# Mutating a nanobody against a Paracoccus DUF4102 protein

The starting design was a 118-residue nanobody (VHH) aimed at a DUF4102 domain-containing protein from Paracoccus, possibly just one domain of it. All structures and binding outcomes here were computed, not measured.

Target sequence: MRNRERLTEKLVRAAERRVKAWQIFDTEVLGLSICIYPSGGRSFMFDYRAAGRQRRLTIGRWPEWNVTAARERAKALRRVIDSGLDPLSEREEIREAPRFPDLVDR

Starting nanobody: QVQLVESGGGLVQPGGSLRLSCVASGFTSSNYALNWFRQAPGKEREFVAGVYSLIGLTYYADSVKGRFTVSRDDAKNTVYLQMNSLKPEDTGVYYCKRTEAKTREVLWGQGTQVTVSS

Predicted structure:
Amino acid sequence: MRNRERLTEKLVRAAERRVKAWQIFDTEVLGLSICIYPSGGRSFMFDYRAAGRQRRLTIGRWPEWNVTAARERAKALRRVIDSGLDPLSEREEIREAPRFPDLVDR
Amino acid sequence: QVQLVESGGGLVQPGGSLRLSCVASGFTSSNYALNWFRQAPGKEREFVAGVYSLIGLTYYADSVKGRFTVSRDDAKNTVYLQMNSLKPEDTGVYYCKRTEAKTREVLWGQGTQVTVSS
Repeated sequence: MRNRERLTEKLVRAAERRVKAWQIFDTEVLGLSICIYPSGGRSFMFDYRAAGRQRRLTIGRWPEWNVTAARERAKALRRVIDSGLDPLSEREEIREAPRFPDLVDR
Repeated sequence: QVQLVESGGGLVQPGGSLRLSCVASGFTSSNYALNWFRQAPGKEREFVAGVYSLIGLTYYADSVKGRFTVSRDDAKNTVYLQMNSLKPEDTGVYYCKRTEAKTREVLWGQGTQVTVSS
């Protein structure tokens, strides 16, 4: 069961940290969530599918990013993904020589 | 025949500016991702900044946010990287990488050297 609520600045500020990271999914923009970390940090995330895999992209930290800005970014990313590009794959840093199976599984 | 050619590198003092160009030729699609990477000697190639052409969406590594800006001139098939407030740690070979949306084919340029030193 996913926590689903209309994200607001008040909700994001008031959400209490837990022993494990947890998320609230936005009811207005599909795939957008705020992740509340045990440290108290909060980051907007965007969940999407690419190449048959479920992927998660970090949009940015709250409050540097607010709910309105995060929603606009998520909508823009949806258009890019629907056009055939995978944001995580294009920006991936090279730490090892990647193999095709490793890239697909991620 | 497709090509990517970087230019605009050089030697600059700390605090200086450079503008890199990535000129694309031979491509038949206007929907792509173009990303700038850099590699310092003895280090792995790392992401710097990029753009999705479809909507003009730009994005940046944390280490360059506020200092570097990506822009485009579609009439010239060119993507620019404006680098301001340069630091010695920005030294490296800068590459552009283009990924086609339809085919997902990837092409790299040959690189342009940027050296930030007094």

Numbering runs sequentially along each chain, without an antibody numbering scheme.

The nanobody sat on a largely helical stretch of the target. In CDR2, binder Y52, I55 and L57 covered a patch including target A76, L77, V80 and P87. Binder A33, T99 and A101 gathered around target L85, while F47 and Y59 lay against target R91. Binder N31 hydrogen-bonded to target S83, and N35 and R104 to the backbones of target E90 and G84, respectively.

## L57→R/A101→P

The first candidate, L57→R/A101→P, ranked far worse than the starting design. Binder L57 had touched target R73, A76 and L77, and binder A101 had touched target L85, but the mutant could not be placed reliably. Arginine may have been repelled by target R73, or proline may have distorted CDR3.

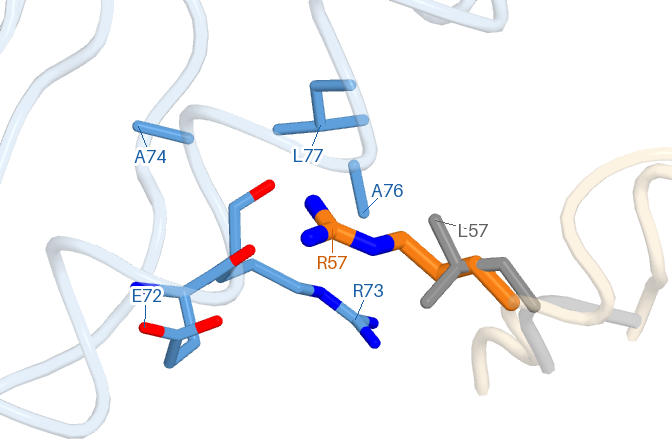
L57→R overlaid on the earlier pose near target R73, A76 and L77, with the old side chain gray, the new one orange and target residues blue. These views use one predicted model apiece and draw its polar contacts as dashes; the description keeps to bonds found in a majority of the models.

## Y59→L/E100→G

Predicted affinity fell sharply with Y59→L/E100→G. Binder Y59 had rested on target R91, while E100 only grazed target L85. No dependable pose emerged. Glycine could have loosened CDR3, but the two mutations' effects could not be separated.

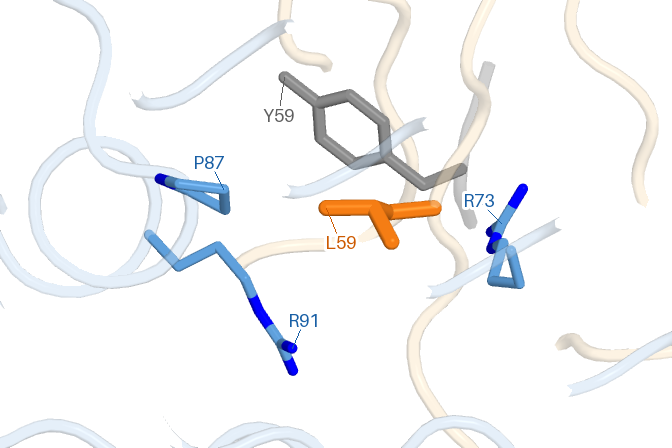
Y59→L with target R73, P87 and R91.

## Y52→L/T99→R

Y52→L/T99→R was predicted to boost binding and became the current lead. Binder Y52 had spanned target V80, L85, P87 and E90, whereas the smaller leucine touched only P87. In CDR3, R99 kept threonine's contacts with target L85 and E90 and added salt bridges to E90 and E93.

The pose shifted, bringing binder L54 onto target V80 and taking binder L57 off target R73 and L77. Pairing a positive side chain with neighboring glutamates is a plausible source of the gain, although neither mutation was tried alone.

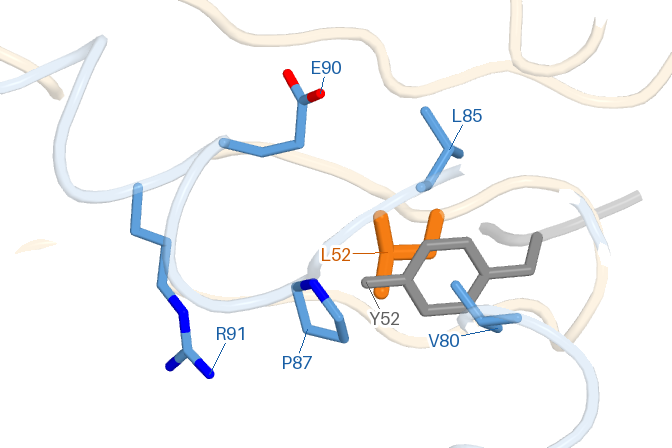
Y52→L with target V80, L85, P87, E90 and R91.

## N31→R

The candidate carrying N31→R ranked far below the current lead. In CDR1, asparagine had hydrogen-bonded to target S83; with arginine, the complex had no trustworthy pose. Arginine can donate hydrogen bonds too, but its length and charge may not have suited such a close contact.

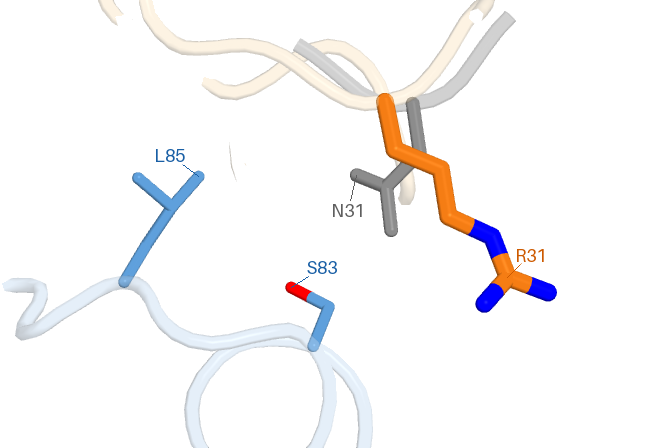
N31→R with target S83 and L85.

## A101→Y

A101→Y was predicted to diminish binding greatly. The alanine's methyl group had sat against target L85, and the tyrosine version found no convincing placement. There was probably too little room for a ring at this point in CDR3.

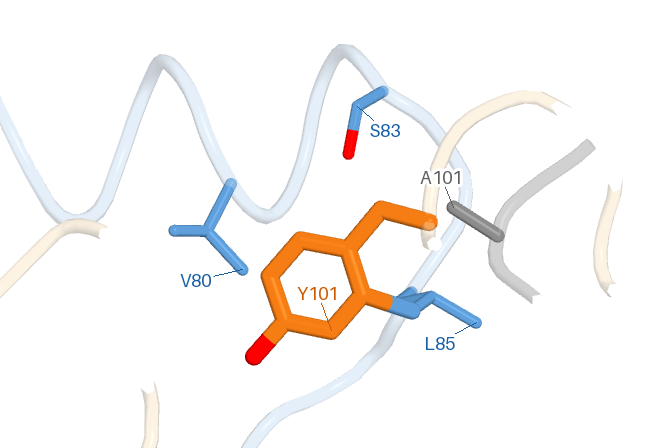
A101→Y with target V80, S83 and L85.

## L52→V/A101→L

With L52→V/A101→L, predicted affinity was much lower. Binder L52 had contacted target P87 and binder A101 target L85, but the new pose was too uncertain to read. Leucine may have crowded position 101, as tyrosine seemed to, though the shorter valine might also have failed to reach P87.

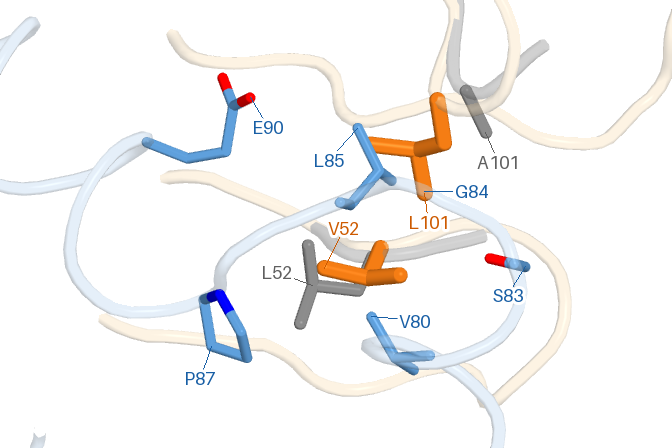
L52→V/A101→L overlaid on the earlier pose near target V80, L85, P87 and E90.

## Y59→S

Y59→S ranked about level with the current lead and was not kept. The binder's tyrosine had packed against target R91, and serine hydrogen-bonded to that residue instead. One interaction apparently made up for the other, so the ring was dispensable at this stage.

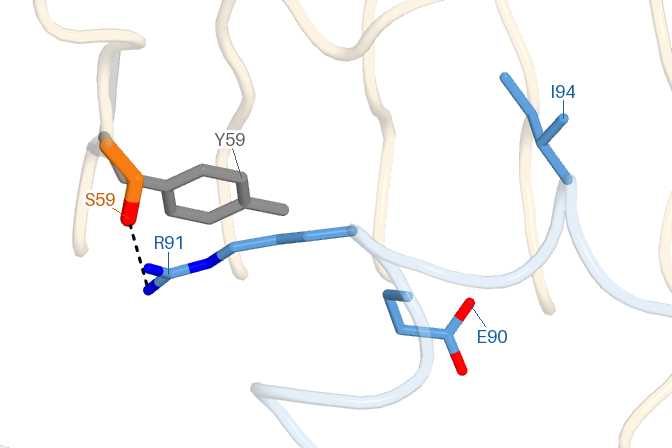
Y59→S with target E90, R91 and I94.

## R99→Y

Predicted affinity dropped steeply on making R99→Y. The binder's arginine had leaned on target L85 and formed salt bridges with E90 and E93. Tyrosine offered no positive charge and yielded no reliable pose. This supported an important role for R99, though the ring's shape may also have mattered.

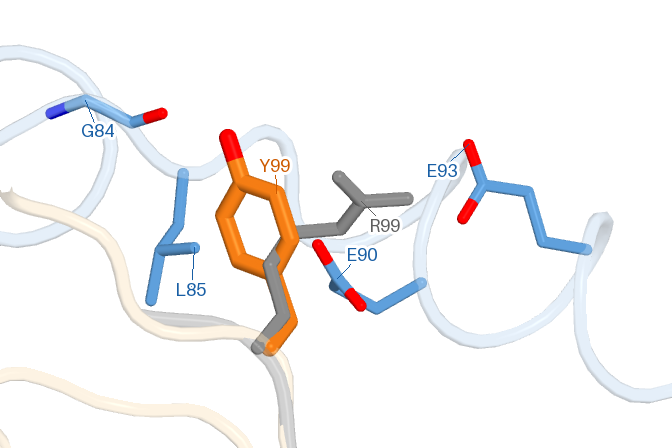
R99→Y overlaid on the earlier pose near target G84, L85, E90 and E93.

## T58→P

The T58→P candidate ranked better and took over as the current lead. Neither threonine nor proline held a steady target contact from this CDR2 position, and the differences appeared elsewhere. In the binder framework, F37 met target R91, R45 met target I94, and E44 formed a salt bridge with target R95. Binder A33 lost its contact with target E90.

Proline restricts the backbone, so it may have steadied the end of CDR2 in a way that let the framework settle against the target.

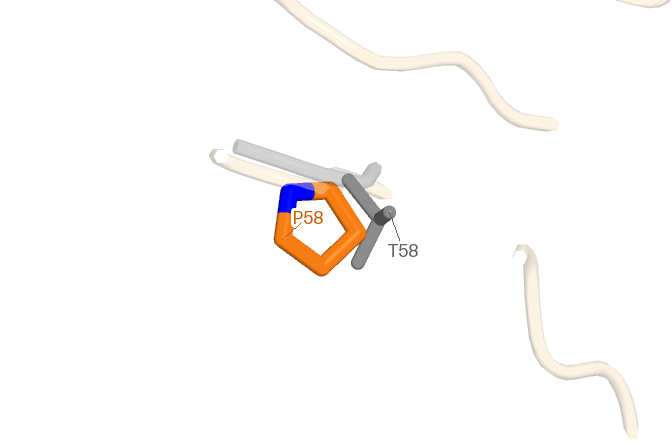
T58→P, with no target residue near enough to draw.

## I55→Y/Y59→K

I55→Y/Y59→K ranked much worse than the current lead. Binder I55 had nestled among target A76, L77 and V80, with Y59 against target R91, and the mutant had no credible pose. Tyrosine may have been too large for that helix surface, or lysine may have been repelled by R91.

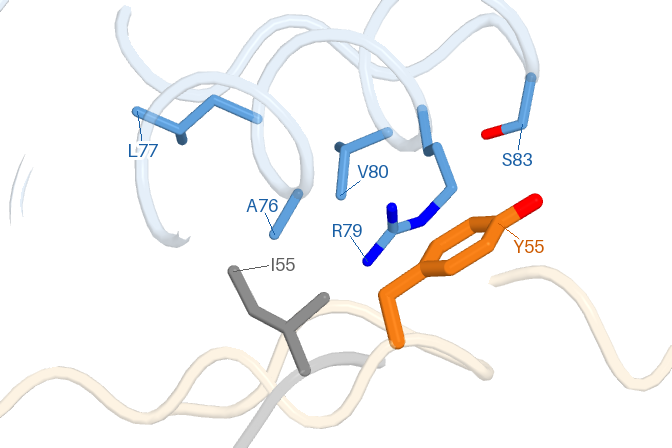
I55→Y with target A76, L77, R79, V80 and S83.

## Y32→V

For Y32→V, predicted affinity was lower. Both side chains at this CDR1 position only brushed target L85. Elsewhere, binder L54 lost target R79 and binder Y59 gained target P87. These contacts did not clearly explain the decline; the tyrosine may have been supporting the binder's own loops.

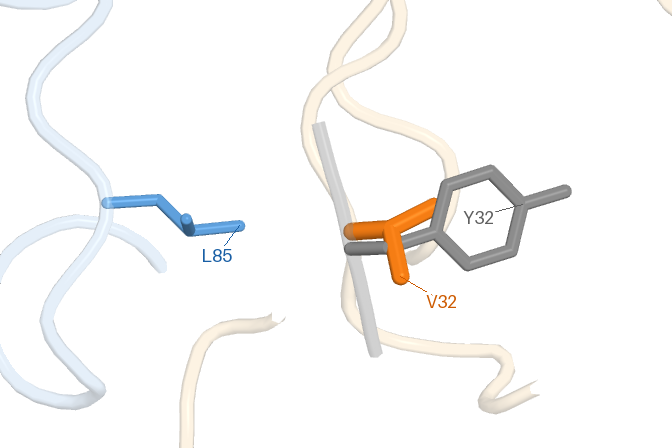
Y32→V with target L85.

## L54→Y

L54→Y was predicted to diminish binding. In CDR2, leucine had touched target R79 and V80, while tyrosine kept only V80. New contacts from binder Y59 to target P87 and from binder A101 to target S83 did not compensate. The rigid ring perhaps fitted the helix less well than leucine.

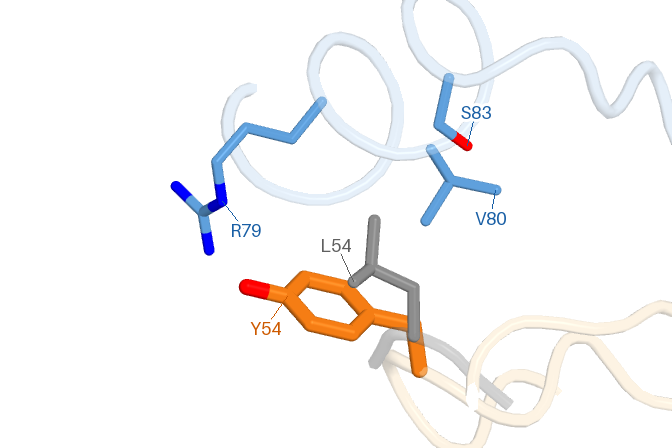
L54→Y with target R79, V80 and S83.

## L57→F

Predicted affinity rose with L57→F, making this candidate the current lead. The binder's leucine had been touching only target R73. Phenylalanine also reached target L77 and the target's own L57, which lies in a strand. The backbones of binder I55 and G56 gained hydrogen bonds to target R73. Meanwhile, binder Y59 moved from target R91 to P87, and binder L54 lost target R79.

The larger ring probably bridged a hydrophobic patch between helix and strand, holding CDR2 where its backbone could engage R73.

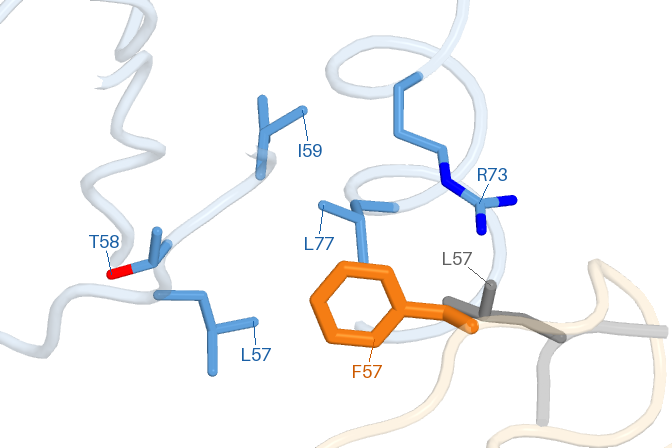
Binder L57→F with target L57, T58, I59, R73 and L77.

## I55→M

I55→M ranked far worse than the current lead. Methionine kept isoleucine's contacts with target A76, L77 and V80 and also touched R73, but the backbone hydrogen bonds from binder positions 55 and 56 to R73 disappeared. Binder F57 came away from target L57 and L77, and binder Y59 regained target R91. The longer, unbranched side chain seemed to displace the loop, at a cost to its neighbors.

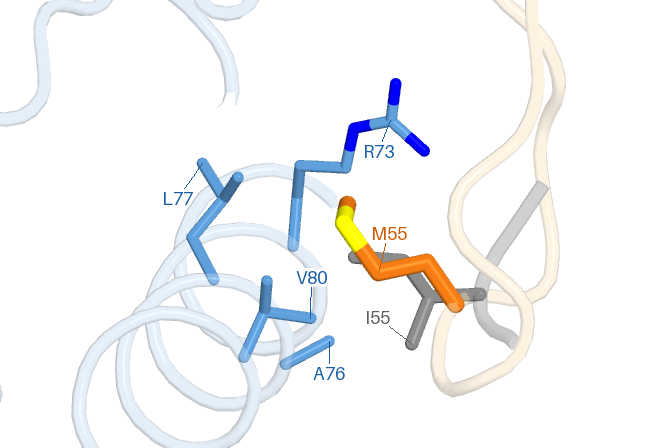
I55→M with target R73, A76, L77 and V80.

## F57→V

A large fall in predicted affinity followed F57→V. Valine kept target R73 but lost target L57 and L77. The pose shifted, and the binder's I55 and G56 backbone hydrogen bonds to R73 were lost. Among other changes, binder Y59 slid from target P87 back to R91. Much of what phenylalanine had brought was undone, suggesting that hydrophobicity without reach was not enough.

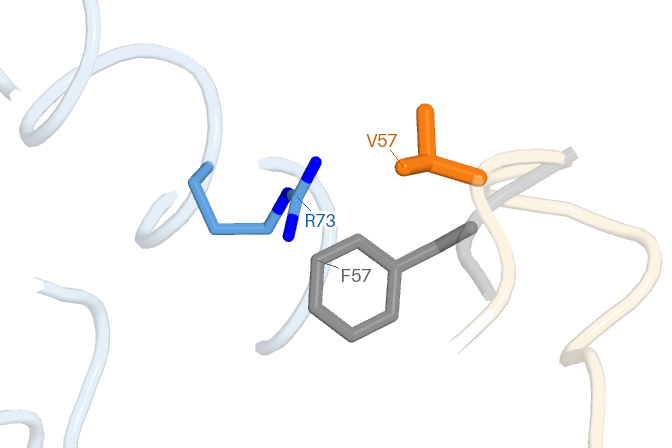
F57→V near target R73, with the old binder overlaid on the new pose.

## I55→V

The I55→V candidate had lower predicted affinity than the current lead. Valine preserved the backbone hydrogen bond to target R73 and the contacts with A76 and V80, but no longer reached L77. It branches next to the backbone as isoleucine does, which may explain why it cost less than methionine despite being a carbon too short.

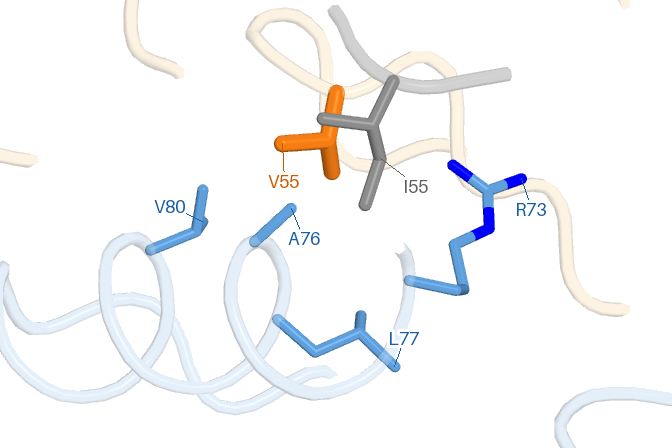
I55→V with target R73, A76, L77 and V80.

## E100→D

E100→D left predicted affinity essentially unchanged and was not carried forward. Both acidic side chains made only glancing contact with target L85. Shortening this CDR3 residue while keeping its charge apparently disturbed little.

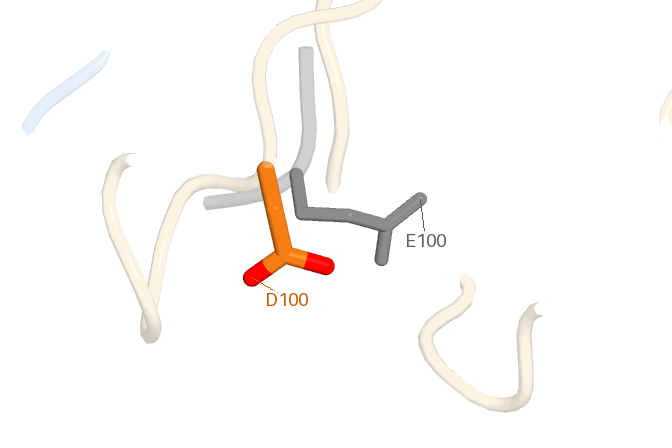
E100→D, with no target residue within drawing range.

## G56→I

G56→I was predicted to diminish binding severely. The binder's glycine had hydrogen-bonded to target R73 through its backbone, whereas isoleucine hardly met that residue. The pose shifted and binder I55 lost its R73 hydrogen bond too. Binder F37 left target R91 and binder E44 left target I94, although binder A33 regained target E90. Glycine allows backbone angles that isoleucine strongly disfavors, and this CDR2 turn probably depended on them.

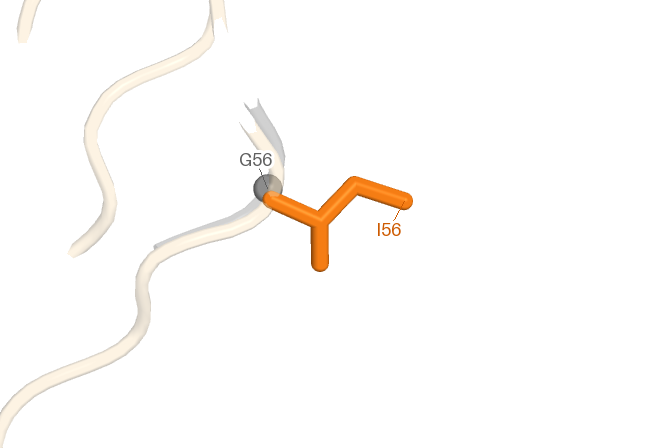
G56→I with the old binder overlaid on the new pose and no target residue near enough to draw.

## The final design

The best design carried Y52→L/L57→F/T58→P/T99→R. It ranked far better than the start, and its interface was predicted with confidence.

Final nanobody: QVQLVESGGGLVQPGGSLRLSCVASGFTSSNYALNWFRQAPGKEREFVAGVLSLIGFPYYADSVKGRFTVSRDDAKNTVYLQMNSLKPEDTGVYYCKRREAKTREVLWGQGTQVTVSS

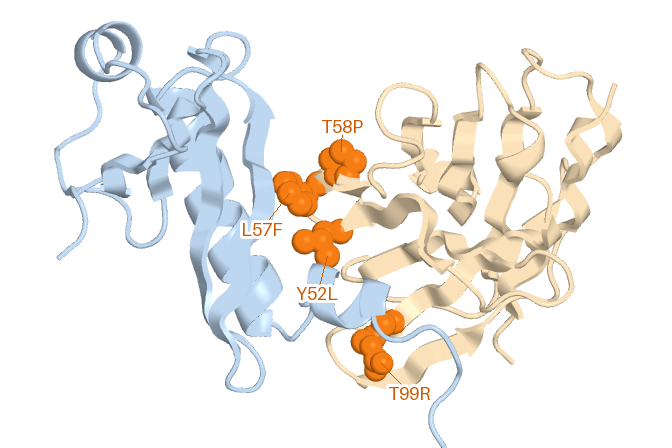
The whole final complex, with the target pale blue, the binder pale orange and side chains that differ from the start as orange spheres.

## What this target wants from a binder

The predictions favored a closely fitted, hydrophobic CDR2. Binder F57 reached target L57 and L77, binder I55 fitted among target A76, L77 and V80, and binder L52 and L54 covered target V80, with L52 also on P87. Glycine at 56 and proline at 58 appeared to shape the loop, whose backbone hydrogen-bonded to target R73.

Target E90 and E93 favored positive partners, supplied by binder R99 and K97. Around target S83, G84 and L85, the predictions favored keeping the short, polar N31 and the small A101, alongside R104's hydrogen bond to the target backbone. Binder F37, E44, R45, F47 and W108 extended the interface over target R91 and I94 to E96, though these framework positions were never varied.

Serine at binder position 59 and aspartate at 100 were tolerated when tried. The predictions argued against tyrosine at 54, 99 or 101, arginine at 31, valine at 32 or 57, and isoleucine at 56. At 55, even methionine and valine ranked worse, so shape appeared to matter there as much as hydrophobicity.